# Editing a minibinder against ribosomal protein uL18

The target is large ribosomal subunit protein uL18.

Target sequence: MANSRELFERRRRRNRTQLRKVSSGRPRLSVHRTLKQIYVQVIDDAAGKTLASASSLEKDLRSKLKSGGNKDAAAEIGKLIAERALKAGIKEVAFDRGGYKYHGRVKALADAAREGGLSF

Starting binder sequence: GYSRAELERIIAEILELVVPMDSPEEGINHFVEIFRMATGDKSEDPGALARLRREARRRVERAFRERDQ

Here is the predicted structure of the unmutated complex.
């Protein structure tokens, strides 16, 4: 049986392959997280550029958040990345959960990003 | 404004975020961005940015080596 790192990497590869099939040129909303923190980007893969980003480690957010590692923090980051992406002129994204499963903090982030105005 | 202890805590948390990335070069780019966001650094001085990137490279490349062992 593959170890947890190998399983994570297999899920990430599978998801990105599937995402390429259906992305239709949209920027990719990419999620990275640890037990304590979260970091998201909106990436234009064709240009190789990050168009917007947000992290629970940001100076202003560290003082507001009790923890960077819970669903409330994930929702805050989802709202924030949506605001920043919309300011950059981006409404439609392809959500890339990477090797993470779509539940918990990842789902909370995605739900908040949709509520904030992103379409995916 | 940050003590060395605070900076080392921030650095450790950034390293945990970037270590799962695909390459050290990607990790270095994101380390620099996250570190600037975490410390509120808005400087565009090329010399300061180059020094930060050198430090980021040292730490990220070490972390990737340890990941791959």
């Amino acid at each position: 049986m593959a170890n947890s790192r190998e399983l994570f990497e297999r899920r990430r590869r599978r998801n990105r392959t599937q995402l390429r099939k259906v992305s239709s040129g949209r920027p990719r909303l990419s999620v990275h997280r640890t037990l304590k923190q979260i970091y998201v980007q909106v990436i234009d893969d064709a240009a190789g550029k990050t168009l917007a980003s947000a992290s629970s480690l940001e100076k202003d957010l560290r003082s507001k958040l009790k923890s960077g590692g819970n669903k409330d923090a994930a929702a805050e980051i989802g709202k924030l990345i949506a605001e920043r992406a919309l300011k950059a002129g981006i409404k439609e994204v392809a959500f890339d959960r990477g090797g993470y499963k779509y539940h918990g903090r990842v789902k909370a982030l995605a739900d908040a990003a949709r509520e904030g105005g992103l379409s995916f | 404004g940050y003590s060395r202890a605070e900076l080392e805590r921030i650095i450790a948390e950034i390293l945990e975020l970037v270590v799962p990335m695909d390459s050290p070069e990607e990790g270095i780019n994101h380390f620099v961005e996250i570190f600037r966001m975490a410390t509120g650094d808005k400087s565009e001085d090329p010399g300061a940015l180059a020094r930060l990137r050198r430090e980021a490279r040292r730490r990220v490349e070490r972390a990737f080596r340890e990941r791959d062992q």

All structures and effects on binding here come from a structure prediction model, so they are presumably sensible estimates, but none is a measurement.

## 1. What do p.Met37Asn and p.Gly40Tyr do to the binder?

The mutant is a poorer predicted binder than the start, which remains the running best. In helix 2, Met37 touches target Tyr39 and Glu58 and shares a backbone hydrogen bond with target Lys59; asparagine keeps only the Glu58 contact. The binder's new Tyr40 reaches from a loop to target Lys59 and Asp60, apparently without making up the loss.

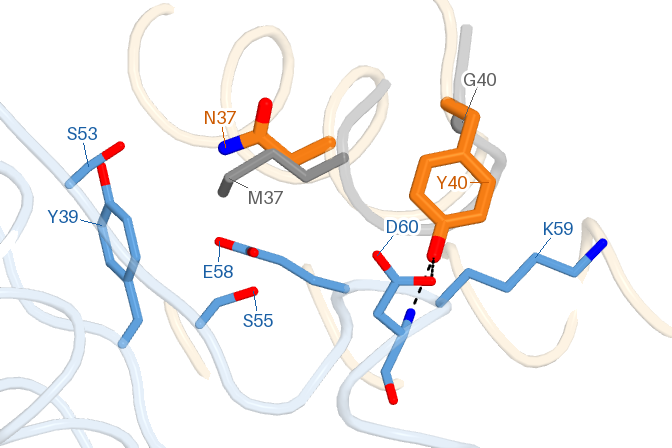
Edits p.Met37Asn and p.Gly40Tyr, with old side chains gray, new ones orange, and target residues including Tyr39, Glu58, Lys59 and Asp60 blue. Each close-up shows one of several predicted models, with close polar atoms joined by dashes; the text follows the consensus of the predictions, so the two can differ.

## 2. How do p.Ile10Arg and p.Arg67Lys fare?

Predicted affinity is lower. In helix 1, Ile10 only grazes target Arg62, whereas arginine reaches target Leu57 but puts a positive charge near Arg62, a possible source of repulsion. In helix 3, Lys67 keeps a backbone hydrogen bond to target Arg5 but no longer rests against it.

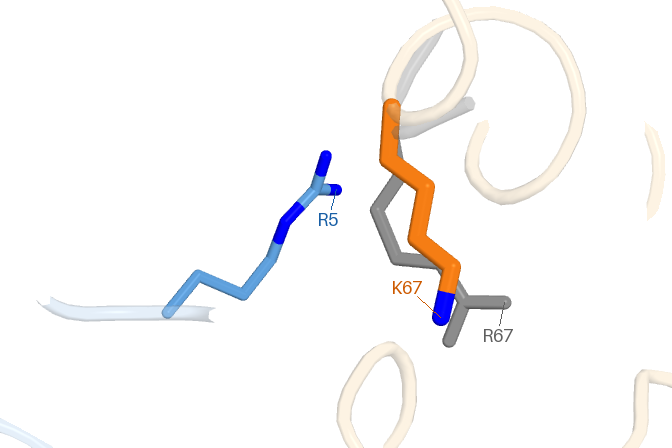
Edit p.Arg67Lys beside target Arg5.

## 3. What follows from p.Glu16His, p.Gly40Trp and p.Arg67Glu?

This is a far poorer predicted binder. Originally, Glu16 touches target Thr34, Gly40 skims target Lys59, and Arg67 lies against target Arg5. An acid might seem to suit Arg5, but the mutant cannot be placed reliably, so contacts do not explain the result.

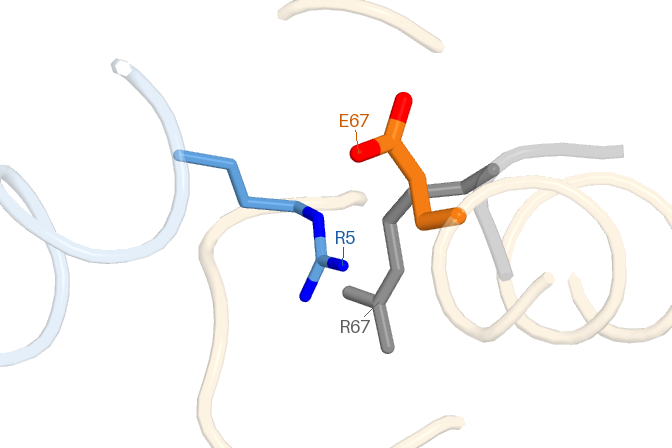
Edit p.Arg67Glu beside target Arg5.

## 4. What happens with p.Glu13Leu, p.Met21His and p.Ala38Glu?

Predicted affinity is far lower, and the binder's position becomes uncertain. Leucine cannot reproduce Glu13's hydrogen bond to target Gln37. The other edits put polar groups where Met21 meets target His32 and Tyr39 and where Ala38 meets target Leu57. Any of them could be responsible.

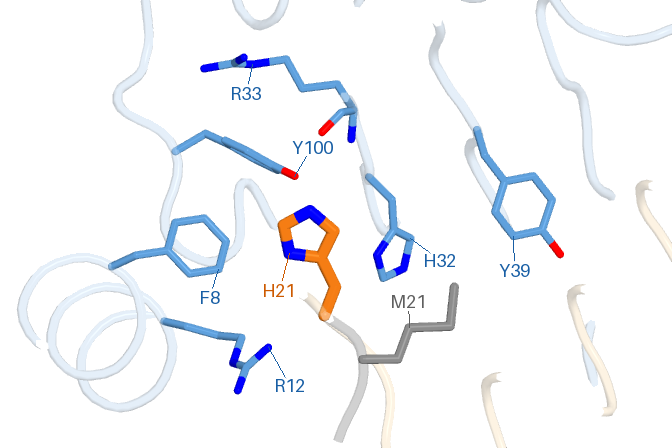
Edit p.Met21His, laid onto the earlier pose, near target Phe8, Arg12, His32 and Tyr39.

## 5. How do p.Ile10Met and p.Asp22Leu compare with the running best?

They give a poorer predicted binder. The binder's loop residue Asp22 forms salt bridges with target Arg12 and Arg16, while uncharged leucine merely leans on Arg12. Methionine, like Ile10, hardly reaches target Arg62, so the lost charge pairing is a plausible cause.

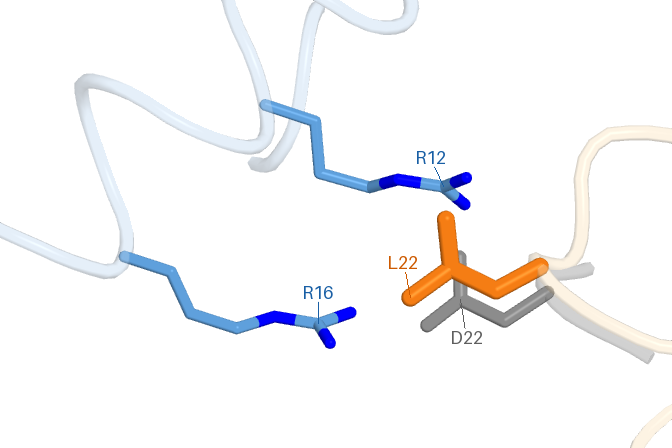
Edit p.Asp22Leu with target Arg12 and Arg16.

## 6. What comes of p.Asp22Gly and p.His30Thr?

Predicted affinity is higher, and this mutant becomes the running best. Gly22 gives up the salt bridges. In helix 2, Thr30 drops histidine's hydrogen bonds to target Tyr39 and Gln41 but still touches Tyr39. Meanwhile, binder Met21 gains a backbone hydrogen bond to target Arg12, and binder Glu33 settles against target Tyr39. Smaller residues may let their neighbours fit more closely, though neither edit is tested alone.

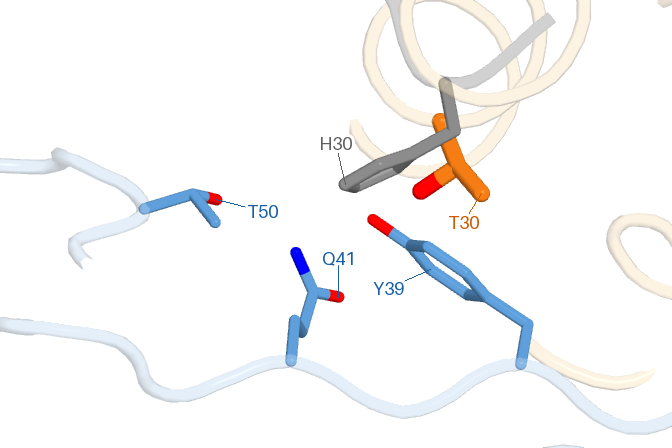
Edit p.His30Thr with target Tyr39, Gln41 and Thr50.

## 7. What is the effect of p.Glu33Thr and p.Met37Gln?

The pair lowers predicted affinity. Binder Glu33 touches target Tyr39 and hydrogen-bonds to target Ser53, but the shorter threonine scarcely reaches either. Binder Gln37 picks up a bond to Ser53 while losing methionine's contact with Tyr39. Less cover for that aromatic ring may be the cost.

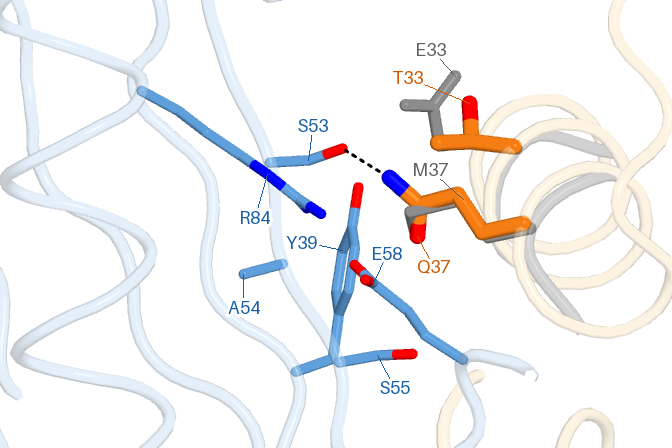
Edits p.Glu33Thr and p.Met37Gln near target Tyr39, Ser53 and Glu58.

## 8. How do p.Ile11Thr and p.Glu13Asp fare?

The mutant is a better predicted binder, and both edits carry forward. In helix 1, Asp13 keeps glutamate's contacts with target Gln37 and Leu57 and adds a salt bridge to target Lys36. The shorter acid probably places its charge better, even though binder Met21 loses its bond to target Arg12. Binder position 11 has no steady target contact before or after.

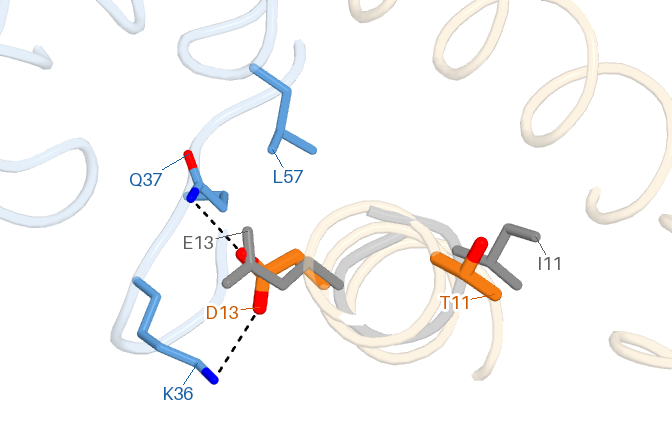
Edits p.Ile11Thr and p.Glu13Asp with target Lys36, Gln37 and Leu57.

## 9. What do p.Leu17His and p.Ile34Val do?

They make a far poorer predicted binder, with no dependable placement. Binder Leu17 nestles among target His32, Arg33, Thr34, Gln37 and Tyr39, while binder Ile34 spans target Tyr39 and Leu57. A polar ring and a shortened side chain may together disrupt this central packing.

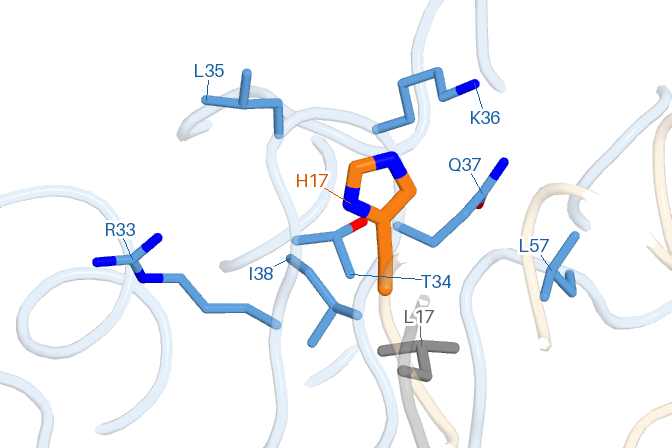
Edit p.Leu17His, laid onto the earlier pose, near target Arg33, Thr34, Gln37 and Leu57.

## 10. What follows from p.Ile14Thr, p.Gly22Glu and p.Leu49Ile?

Higher predicted affinity makes this the running best. Where glycine only brushes target Arg12, Glu22 lies along it and forms salt bridges with target Arg12 and Arg16. Binder Leu17 also gains contact with target Ile38. Glutamate seems the likeliest contributor, since binder position 14 still just grazes target Leu57 and position 49 makes no lasting contact.

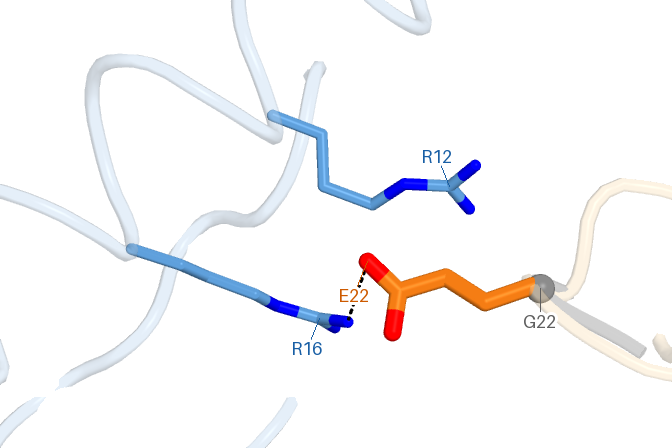
Edit p.Gly22Glu with target Arg12 and Arg16.

## 11. What happens with p.Asp13Glu, p.Thr14Ile and p.Glu22Asp?

Predicted affinity is lower. Glu13 loses the salt bridge to target Lys36, and Asp22 keeps its salt bridges but no longer lies along target Arg12. Binder position 14 stays at the fringe of target Leu57. With every charge preserved, the result suggests that the length of each acid matters.

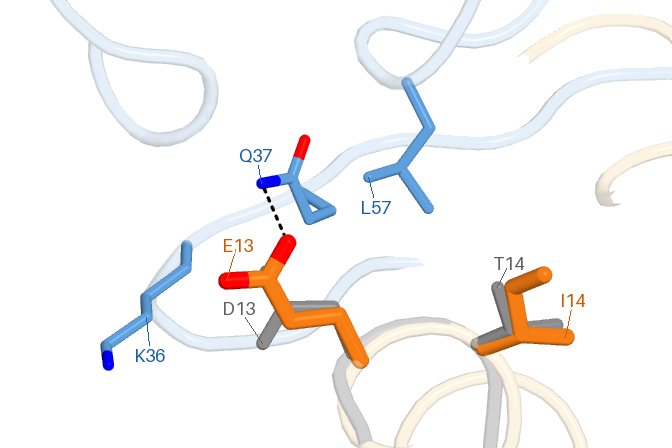
Edits p.Asp13Glu and p.Thr14Ile with target Lys36, Gln37 and Leu57.

## 12. What comes of p.Thr30Leu, p.Ile34Trp and p.Ala38Gln?

The result is a far poorer predicted binder. In the running best, these helix 2 residues sit against target Tyr39 or Leu57, and Ala38's backbone hydrogen-bonds to target Arg62. Every replacement is larger, so crowding is plausible, but there is no trustworthy model of the complex to confirm it.

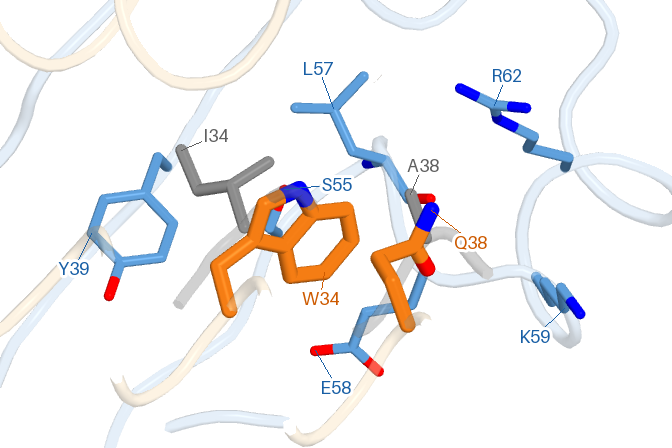
Edits p.Ile34Trp and p.Ala38Gln near target Tyr39, Leu57 and Arg62.

## 13. How do p.Ile10Glu, p.Glu33Trp and p.Ile34Phe fare?

Predicted affinity is far lower, and the mutant's placement is unresolved. Beforehand, Ile10 touches target Arg62, Glu33 hydrogen-bonds to target Tyr39 and Ser53, and Ile34 meets target Tyr39 and Leu57. Large aromatic rings may not fit here, although their effect cannot be separated from that of p.Ile10Glu.

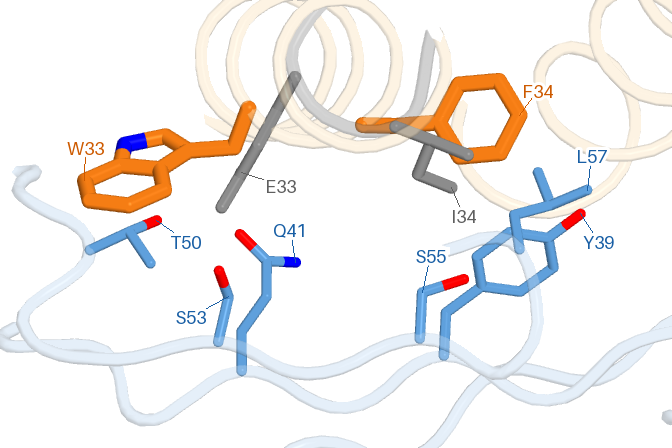
Edits p.Glu33Trp and p.Ile34Phe near target Tyr39, Ser53 and Leu57.

## 14. What is the effect of p.Leu17Ile and p.Arg67Gln?

The mutant is a poorer predicted binder. Ile17 still touches target Thr34 and Tyr39 but loses target His32, Arg33, Gln37 and Ile38. Isoleucine branches closer to the backbone than leucine, and that shape probably fills the site less well. Gln67 stays against target Arg5 and removes a like-charge pairing, but any benefit appears outweighed.

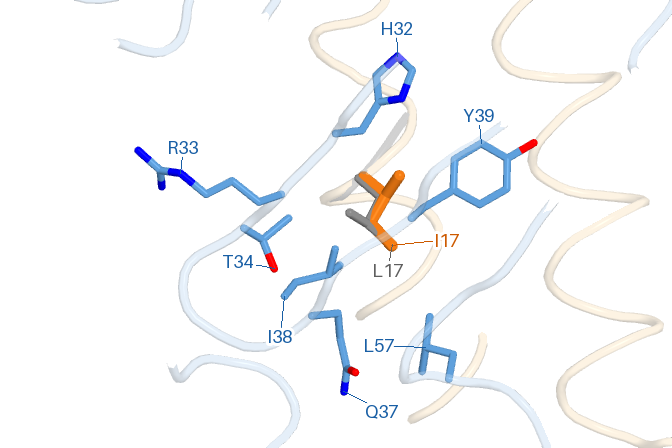
Edit p.Leu17Ile among target His32, Arg33, Thr34, Gln37, Ile38 and Tyr39.

## 15. What do p.Glu16Thr and p.Met37Leu do?

Together they lower predicted affinity. Thr16 touches target Thr34, as glutamate does. Leu37 adds contacts with target Ser53, Ala54 and Ser55 but loses the backbone bond to target Lys59. Binder Glu33 also loses its bond to target Ser53, and binder Ile34 leaves target Leu57, so the new packing may come at the neighbours' expense.

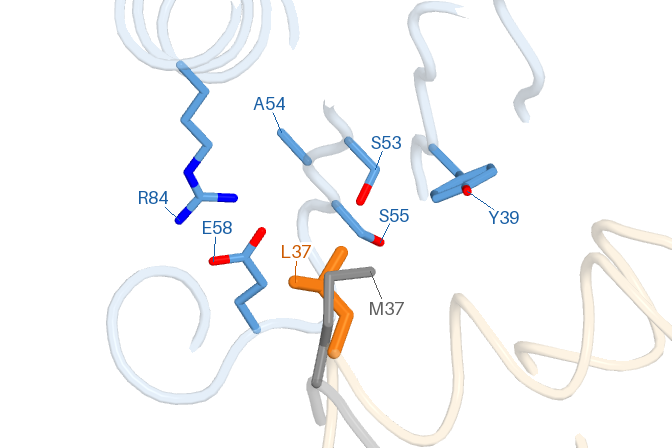
Edit p.Met37Leu near target Tyr39, Ser53, Ala54, Ser55 and Glu58.

## 16. How do p.Asp13Gln and p.Glu33Ile compare with the running best?

A poorer predicted binder results. Gln13 keeps contact with target Leu57 but loses the salt bridge to target Lys36 and the hydrogen bond to target Gln37. Ile33 exchanges hydrogen bonds to target Tyr39 and Ser53 for contact with target Thr50. Either polar loss could matter.

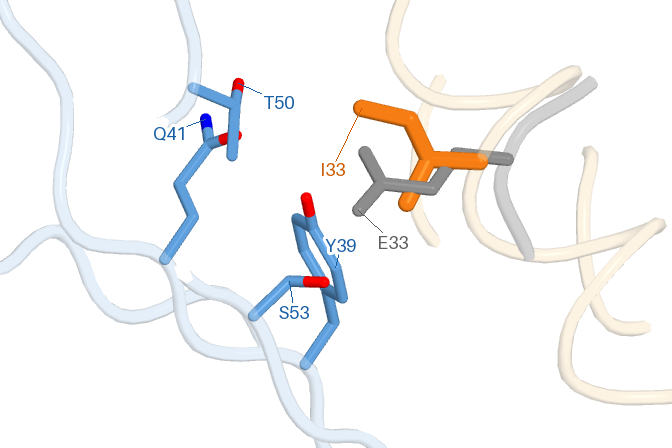
Edit p.Glu33Ile with target Tyr39, Gln41, Thr50 and Ser53.

## 17. What happens with p.Glu22Asp and p.Ser43Asp?

Predicted affinity is lower. Asp22 retains the salt bridges to target Arg12 and Arg16 but lacks glutamate's packing against Arg12, as in mutant 11. This points to the value of the longer acid, though an indirect effect from binder loop position 43, which has no steady target contact, remains possible.

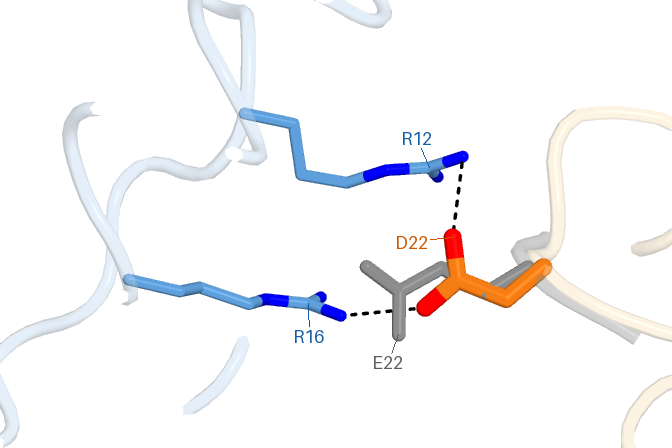
Edit p.Glu22Asp with target Arg12 and Arg16.

## What does this target want from a binder?

The overall best is mutant 10, a far better predicted binder than the start. Its net edits are p.Ile11Thr, p.Glu13Asp, p.Ile14Thr, p.Asp22Glu, p.His30Thr and p.Leu49Ile.

Final binder sequence: GYSRAELERITADTLELVVPMESPEEGINTFVEIFRMATGDKSEDPGAIARLRREARRRVERAFRERDQ

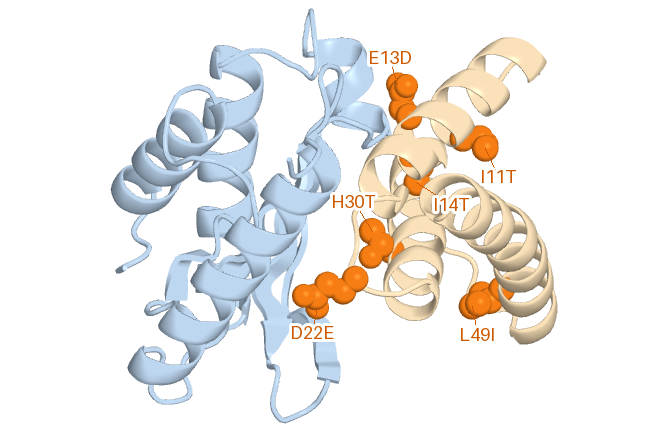
The whole final complex, with the target pale blue, the binder pale orange, and side chains that differ from the start as orange spheres.

The predictions favor a closely fitted nonpolar centre: binder Leu17 against the target stretch from His32 to Tyr39, Ile34 across target Tyr39 and Leu57, and Met37 against target Tyr39 and Glu58 with its backbone bonded to target Lys59. Small side chains appear to suit binder positions 30 and 38.

Around that centre, they favor acids of particular lengths: binder Asp13 for target Lys36 and Gln37, Glu22 for target Arg12 and Arg16, and Glu33 for target Tyr39 and Ser53.

Because the edits come in groups, each preference is an inference. On that footing, the predictions argue against bulky replacements along helix 2, reshaping Leu17 or Met37, removing the acids at positions 13 and 33, and placing positive charge beside target Arg62.